Biochemist: What is the target, and where does the binder sit? The starting sequences are below.

Target, the viral A-type inclusion protein from Mucilaginibacter, possibly just one domain of it: MKKISIVLLTAFILSGCGDKRAEQKAILGDVLKIHEKVMSDDEQLTKNKMQLDTIIKENKLSKLDSAKLLSAKLVAADSLMDKWMHDFEPDQTKKSTEDAVVYMKAQKKQIMAIDSELNAAVKESNQYLIKVKSK

Starting binder, a 70-residue minibinder: EKYRLIRRIRYILVRIIRNLRRKRFLRRILRAIRNQQKNDQQQQMRQQIMQLMEQIDQEEQQDMQFFLLL

Backbone model:
């Protein structure tokens, strides 16, 4: 599925090279791809938060501040994704083609930043959870 | 054993909720595409989104079957 989607997006871009409406559709395809990546990573985010919440509840003071900080980072990243999904407007037919492309480019940039923040939070909490389990 | 089952149930529930969020978002994209003029490129994206929703539905069916066997 994902490999087929990449091929289709490439062909779409090439056929619409001089058309702003085709560019808008290509960027929407990129946004969808990134959205699906973020949602795939969100499962690990939730698992990590559940493990951090257990550590916080057991209340080992020497490690409690790190677990609380990482849990807050996971919540913040997930909240950014929820807000972005709520605010995103995929129907841009009421805008000029130029304005629709500007909107879609901004939205792609935003979800790329959310993807990066979510990945960092998951990676950082993974590293913490590995250390806590090993000692 | 009981902790493994409880943990598995919790993770399945988390996946169900995440997939509901995915489906809500994908439906909004489908509605936007339907409101636009038809062309081959929009048709292909619509088909891609429908395939994603089918994968989610299959996963949900498997998750629900787990609960029916309890």
């Amino acid at each position: 599925m994902k490999k087929i989607s990449i091929v289709l997006l490439t062909a779409f871009i090439l056929s619409g090279c001089g058309d702003k409406r085709a560019e808008q559709k290509a960027i929407l395809g990129d946004v969808l791809k990134i959205h699906e990546k973020v949602m795939s990573d969100d499962e690990q985010l939730t698992k990590n938060k559940m493990q951090l919440d257990t550590i916080i509840k057991e209340n080992k003071l020497s490690k409690l501040d790190s677990a609380k900080l990482l849990s807050a980072k996971l919540v913040a990243a997930d909240s950014l994704m929820d807000k972005w999904m709520h605010d995103f407007e995929p129907d841009q037919t009421k805008k000029s083609t130029e304005d629709a492309v500007v909107y879609m480019k901004a939205q792609k940039k935003q979800i790329m930043a959310i993807d990066s923040e979510l990945n960092a939070a998951v990676k950082e909490s993974n590293q913490y959870l590995i250390k806590v389990k090993s000692k | 054993e009981k902790y493994r089952l409880i943990r598995r149930i919790r993770y399945i529930l988390v996946r169900i909720i995440r997939n509901l969020r995915r489906k809500r978002f994908l439906r909004r994209i489908l509605r936007a595409i339907r409101n636009q003029q038809k062309n081959d490129q929009q048709q292909q994206m619509r088909q891609q989104i429908m395939q994603l929703m089918e994968q989610i539905d299959q996963e949900e069916q498997q998750d629900m079957q787990f609960f029916l066997l309890l």

Structural biologist: The target's site is mostly helical. One stretch carries acids, E36, D42 and E43, with D78 and D82 nearby on another helix. Next to them lies a greasier area: L28, L32, W84, M85, and a loop with F88 and P90. Lysines, including K25 and K47, dot the surface. The binder lays two helices on it, and its first helix is rich in arginine. All structures and binding effects here are a prediction model's reasonable guesses, not measurements.

Biochemist: First step, two changes in binder helix 1: R10Q and R18K. Does the variant lose affinity for the target?

Structural biologist: No, it is predicted to gain affinity, and it becomes the running best. R18 packed on target M39, D42 and E43 and paired with E43. K18 instead pairs with target D42 and D78 and hydrogen-bonds to T46. Q10 mostly gives up R10's packing on target M50. Lysine keeps the positive charge this acidic patch favors, which may help, but the two changes aren't separated.

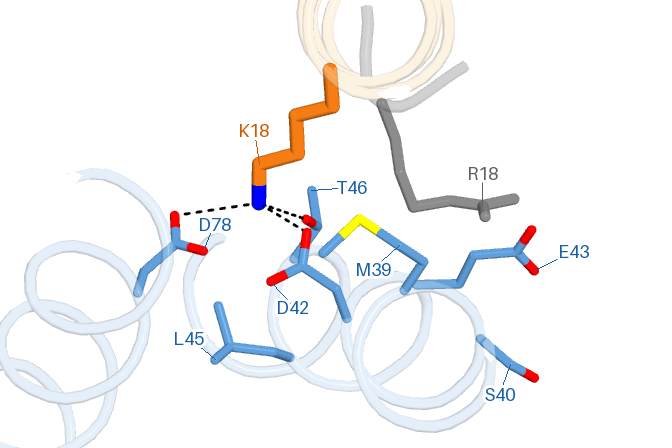
Close-up of R18K, with the old side chain gray, the new one orange and target residues including M39, D42, E43 and D78 blue. Only one of the repeated predictions is pictured each time, with dashes for its possible hydrogen bonds; some don't hold up in repeat predictions, and the text doesn't count them.

Biochemist: Next, on helix 1, R22Q with A32T. Gain, loss, or wash?

Structural biologist: A wash, by prediction, so the running best stays. R22 pairs with target E36 and packs on M39; Q22 loses the charge pairing but packs on H35 and M39. T32 keeps A32's packing on target P90 and D91. The retained packing may offset the lost salt bridge.

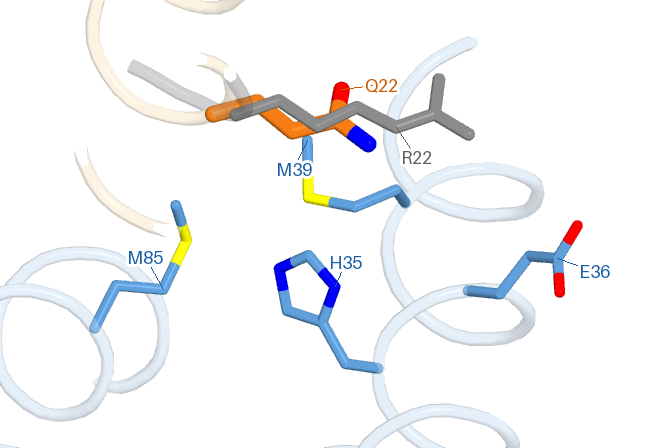
Close-up of R22Q near target residues H35, E36, M39 and M85.

Biochemist: How does R22Q look with I29V instead, also on helix 1?

Structural biologist: Unremarkable, with predicted binding unchanged. Q22 behaves as before. I29 packs on target L32, F88 and P90, while the shorter V29 keeps L32 and P90 but drops F88. Both are greasy side chains on a greasy surface, which probably explains the small effect.

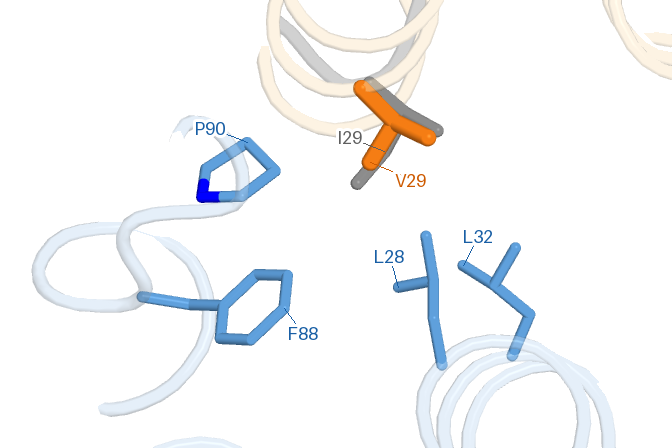
Close-up of I29V near target residues L28, L32, F88 and P90.

Biochemist: Over to helix 2, with Q48Y and I49L. Does this variant lose affinity?

Structural biologist: No, affinity is predicted to be preserved. Neither original residue has a steady contact in the running best, whereas Y48 and L49 both pack on target L32. Meanwhile, binder I29 lets go of L32 and N35 loses a hydrogen bond to target D91. Those losses may cancel the new packing.

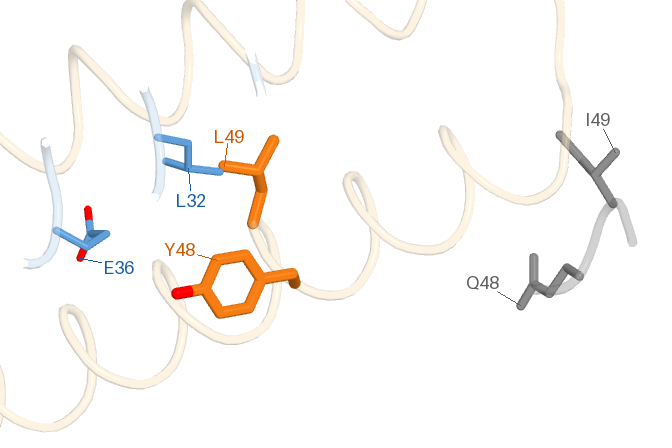
Close-up of Q48Y and I49L near target residues L32 and E36, with the old binder laid onto the new pose.

Biochemist: Back on helix 1, quick sanity check on R21S plus F25L: gain, loss, or wash?

Structural biologist: A predicted wash. R21's salt bridge to target D82 disappears, and S21 makes little contact. L25 keeps F25's packing on target H35, M85 and F88 but loses W84. Leucine is still large and greasy, so it may fill much of the same space. Why losing the salt bridge costs so little, the contacts don't say.

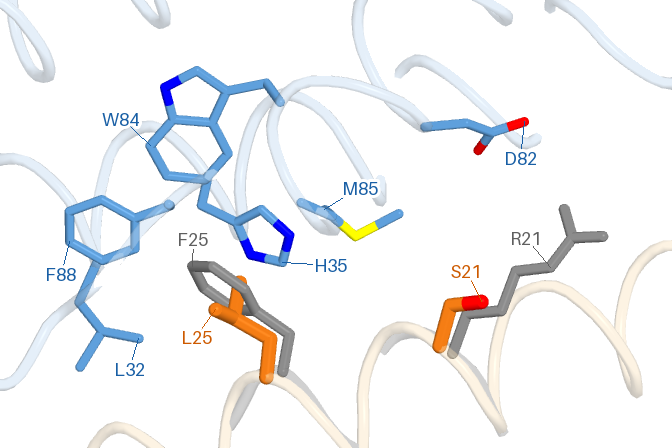
Close-up of F25L and R21S near target residues H35, D82, W84, M85 and F88.

Biochemist: How do Q10L, Y11F and the loop change Q36K look for binding?

Structural biologist: Unremarkable; binding is predicted to hold steady. Y11 packs on target T46, K47 and M50, and F11 keeps all three and adds E43. L10 makes no more of M50 than Q10 did. K36 loses Q36's packing on target R21 and T93, perhaps because two positive charges repel.

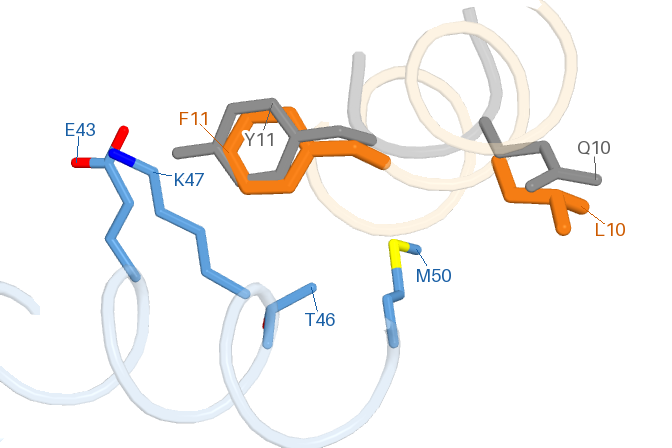
Close-up of Y11F and Q10L near target residues E43, T46, K47 and M50.

Biochemist: Now three on helix 1: Y11H, R21M and A32Y. Does the variant lose affinity?

Structural biologist: No, affinity is predicted to stay level. H11 keeps Y11's packing and adds a hydrogen bond to target E43. M21 trades the salt bridge with D82 for packing on D82 and M85, and Y32 reaches target L28 as well as P90 and D91. Binder K18, though, swaps its D42 pairing for D82 and loses its bond to T46. The gains and losses may simply balance.

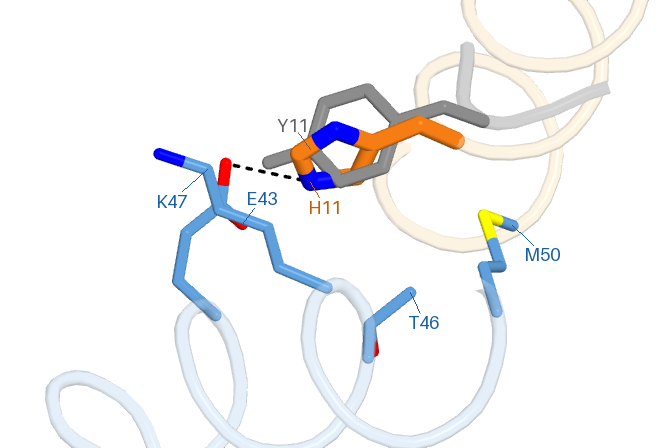
Close-up of Y11H near target residues E43, T46, K47 and M50.

Biochemist: Y11A with I33Y, both on helix 1. Gain, loss, or wash?

Structural biologist: A loss, by prediction, so the running best is kept. A11 barely meets the target where Y11 packed on T46, K47 and M50. Y33 does gain packing on target L28, which I33 only grazed. Alanine is probably too small to cover that patch, though the two changes came together.

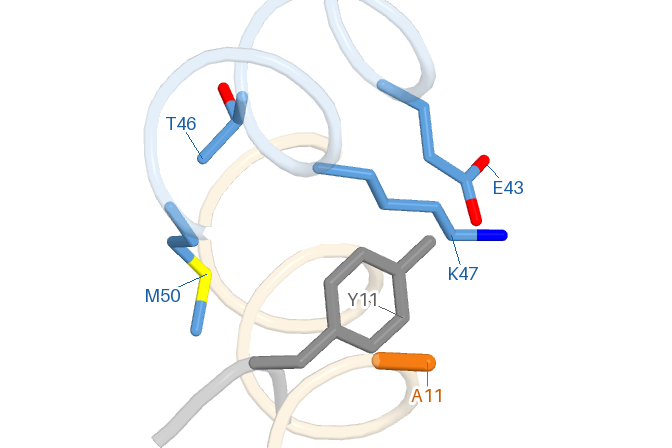
Close-up of Y11A near target residues E43, T46, K47 and M50.

Biochemist: On helix 2, how do Q42N and M45L look?

Structural biologist: Promising: binding is predicted to improve by a large margin, and both are carried forward. Q42 and M45 had no steady contacts. N42 now hydrogen-bonds to target K25 and L45 packs on it. Nearby, binder Q36 also bonds to K25, and Q41 to the backbone of target A22. Helix 2 seems to be better anchored, but credit can't be split between the two.

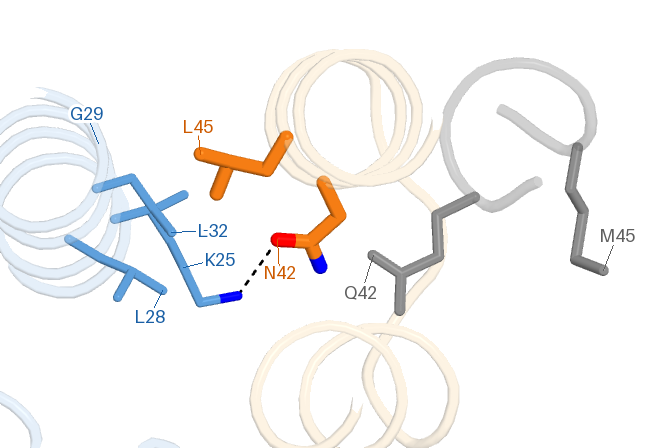
Close-up of M45L and Q42N near target residues K25, L28, G29 and L32, with the old binder laid onto the new pose.

Biochemist: From that new running best, R22L on helix 1 and L52V on helix 2. Does the variant lose affinity?

Structural biologist: Yes, affinity is predicted to drop. L22 packs on target M39 and M85 but can't pair with E36 as R22 did. V52 loses L52's packing on that same E36. The pose also shifts, costing some of the contacts around target K25. A greasy side chain beside an acid is a plausible culprit, but not an isolated one.

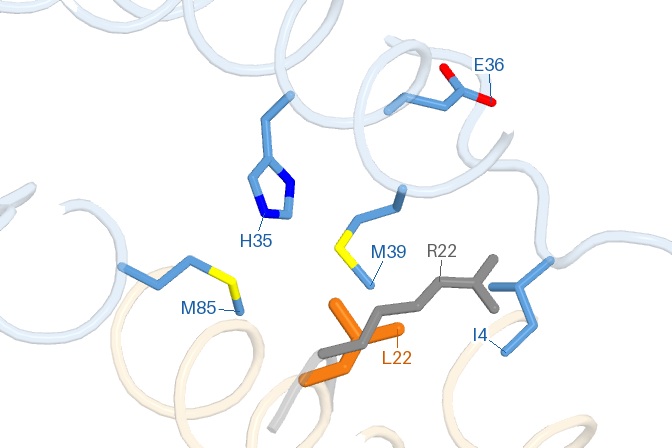
Close-up of R22L near target residues H35, E36, M39 and M85.

Biochemist: Three on helix 1: R7E, R21Y and R28L. Quick check: gain, loss, or wash?

Structural biologist: A loss, and a large one by prediction. R28 hydrogen-bonds to the backbone of target M85 and F88 and packs on P90; L28 keeps only the P90 packing. Y21 makes little contact in place of R21's salt bridge with D82, while E7 gains a hydrogen bond to target T54. Leucine can't hydrogen-bond through its side chain, so R28L may matter most, but the step doesn't prove it.

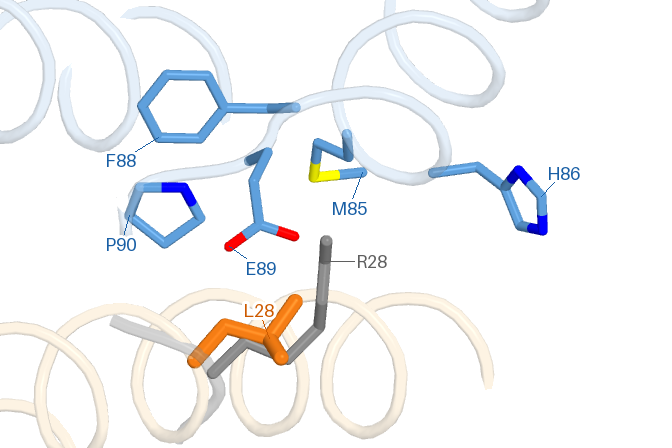
Close-up of R28L near target residues M85, H86, F88, E89 and P90.

Biochemist: How does the helix 1 trio Y11F, R22Q and I33L look?

Structural biologist: Neutral; predicted binding is about the same. F11 keeps Y11's contacts and adds target E43. Q22 again gives up the pairing with E36 while packing on H35 and M39. L33 gains packing on target K25, where I33 had nothing steady. As before, a polar side chain at 22 seems tolerable.

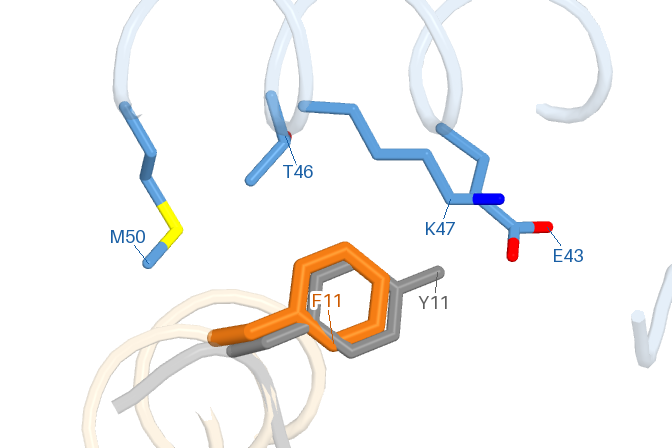
Close-up of Y11F near target residues E43, T46, K47 and M50.

Biochemist: Y11V and F25I, both on helix 1. Does this pair cost affinity?

Structural biologist: Yes, it is predicted to bind less well. V11 holds only target K47, losing T46 and M50. I25 keeps H35 and M85 but loses W84 and F88. Both changes swap an aromatic ring for a smaller side chain, which probably leaves the surface less covered; which one hurts more is unresolved.

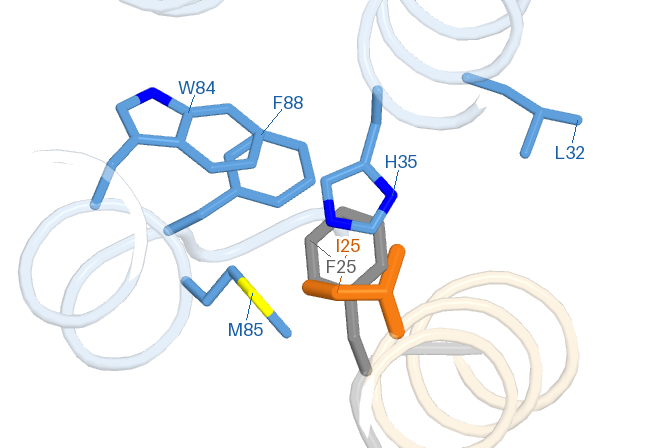
Close-up of F25I near target residues H35, W84, M85 and F88.

Biochemist: I29V and A32T on helix 1, with Q48Y on helix 2. Gain, loss, or wash?

Structural biologist: A gain, by prediction, and all three join the running best. V29 packs on target L28, L32 and P90, giving up F88. T32 keeps A32's contacts with P90 and D91. Y48 packs on target L32 and K33, where Q48 had no steady contact. That added aromatic packing is a likely contributor, though the three arrived together.

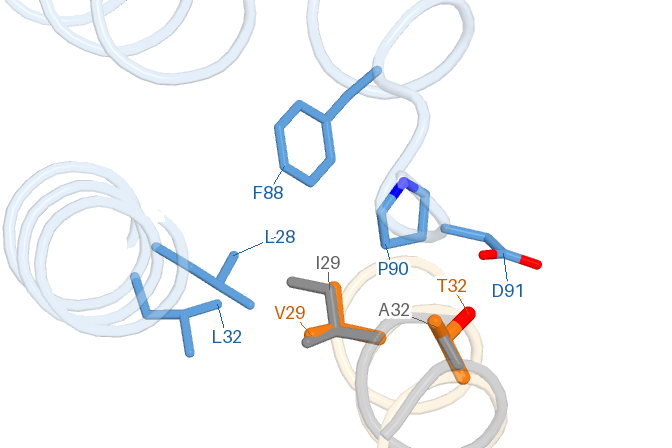
Close-up of I29V and A32T near target residues L28, L32, F88, P90 and D91.

Biochemist: Against that design, how does Y11F on helix 1 look with Q62D on helix 2?

Structural biologist: Unremarkable, with binding predicted to be unchanged. F11 packs as Y11 did and adds target E43, and binder R15 pairs with E43 too. Residue 62 has no steady contact before or after. The ring seems to matter more than tyrosine's hydroxyl.

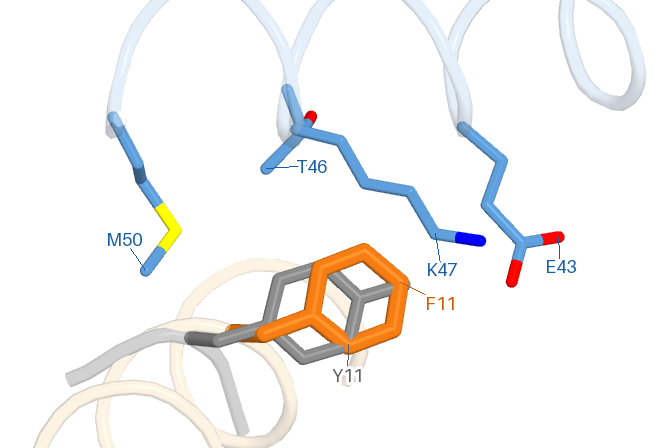
Close-up of Y11F near target residues E43, T46, K47 and M50.

Biochemist: Y11F again, now with L52V and Q55R on helix 2. Does it lose affinity?

Structural biologist: No, affinity is predicted to be preserved. F11 repeats its pattern, V52 still packs on target E36 as L52 did, and residue 55 touches nothing steadily either way. Valine seems greasy enough at 52 when that contact survives.

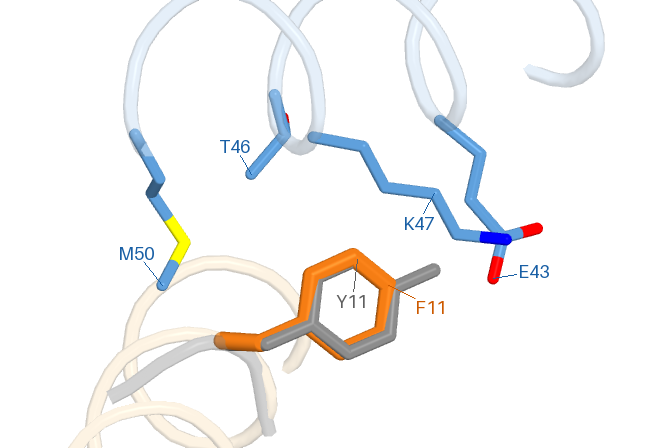
Close-up of Y11F near target residues E43, T46, K47 and M50.

Biochemist: And Y11F with V14I, both on helix 1: gain, loss, or wash?

Structural biologist: A wash, by prediction. F11 again adds target E43, and I14 packs on T46 just as V14 did. The extra bulk at 14 finds no new partner, which may be why nothing moves.

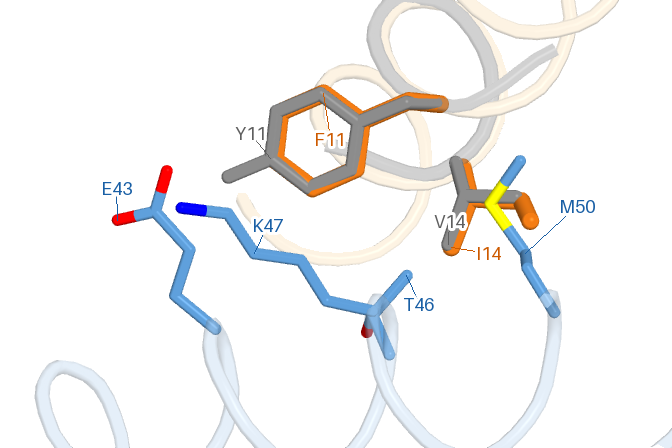
Close-up of Y11F and V14I near target residues E43, T46, K47 and M50.

Biochemist: So which design finishes as the overall best?

Structural biologist: The one carrying R10Q, R18K, Q42N, M45L, I29V, A32T and Q48Y. It is predicted to bind far better than the start, with a confidently modelled interface.

Final binder: EKYRLIRRIQYILVRIIKNLRRKRFLRRVLRTIRNQQKNDQNQQLRQYIMQLMEQIDQEEQQDMQFFLLL

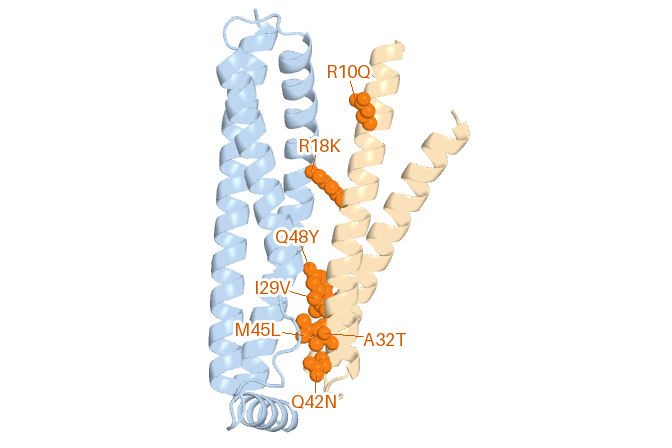
The whole final complex, with the target pale blue, the binder pale orange, and the side chains that differ from the start shown as orange spheres.

Biochemist: What does this target want from a binder?

Structural biologist: The predictions favor positive charge facing the target's acids: K18 toward D42 and D78, and R22 toward E36. Glutamine at 22 is tolerated, but leucine came with a loss. R21 pairs with D82, yet serine and methionine there cost nothing visible.

Position 11 wants a ring over T46, K47 and M50. Phenylalanine and histidine hold level, while alanine and valine appear only in weaker variants. Position 25 wants a large greasy side chain against H35 and M85; leucine passes, and isoleucine is doubtful. Keep R28, whose side chain bonds to the backbone of M85 and F88, since its loss came with the steepest drop.

On helix 2, N42 and L45 at K25, and Y48 over L32 and K33, accompany the gains, though always in company. Valine at 29 and threonine at 32 fit the greasy loop side. Avoid shrinking position 11, putting grease at 22, or stripping the hydrogen bonds from 28.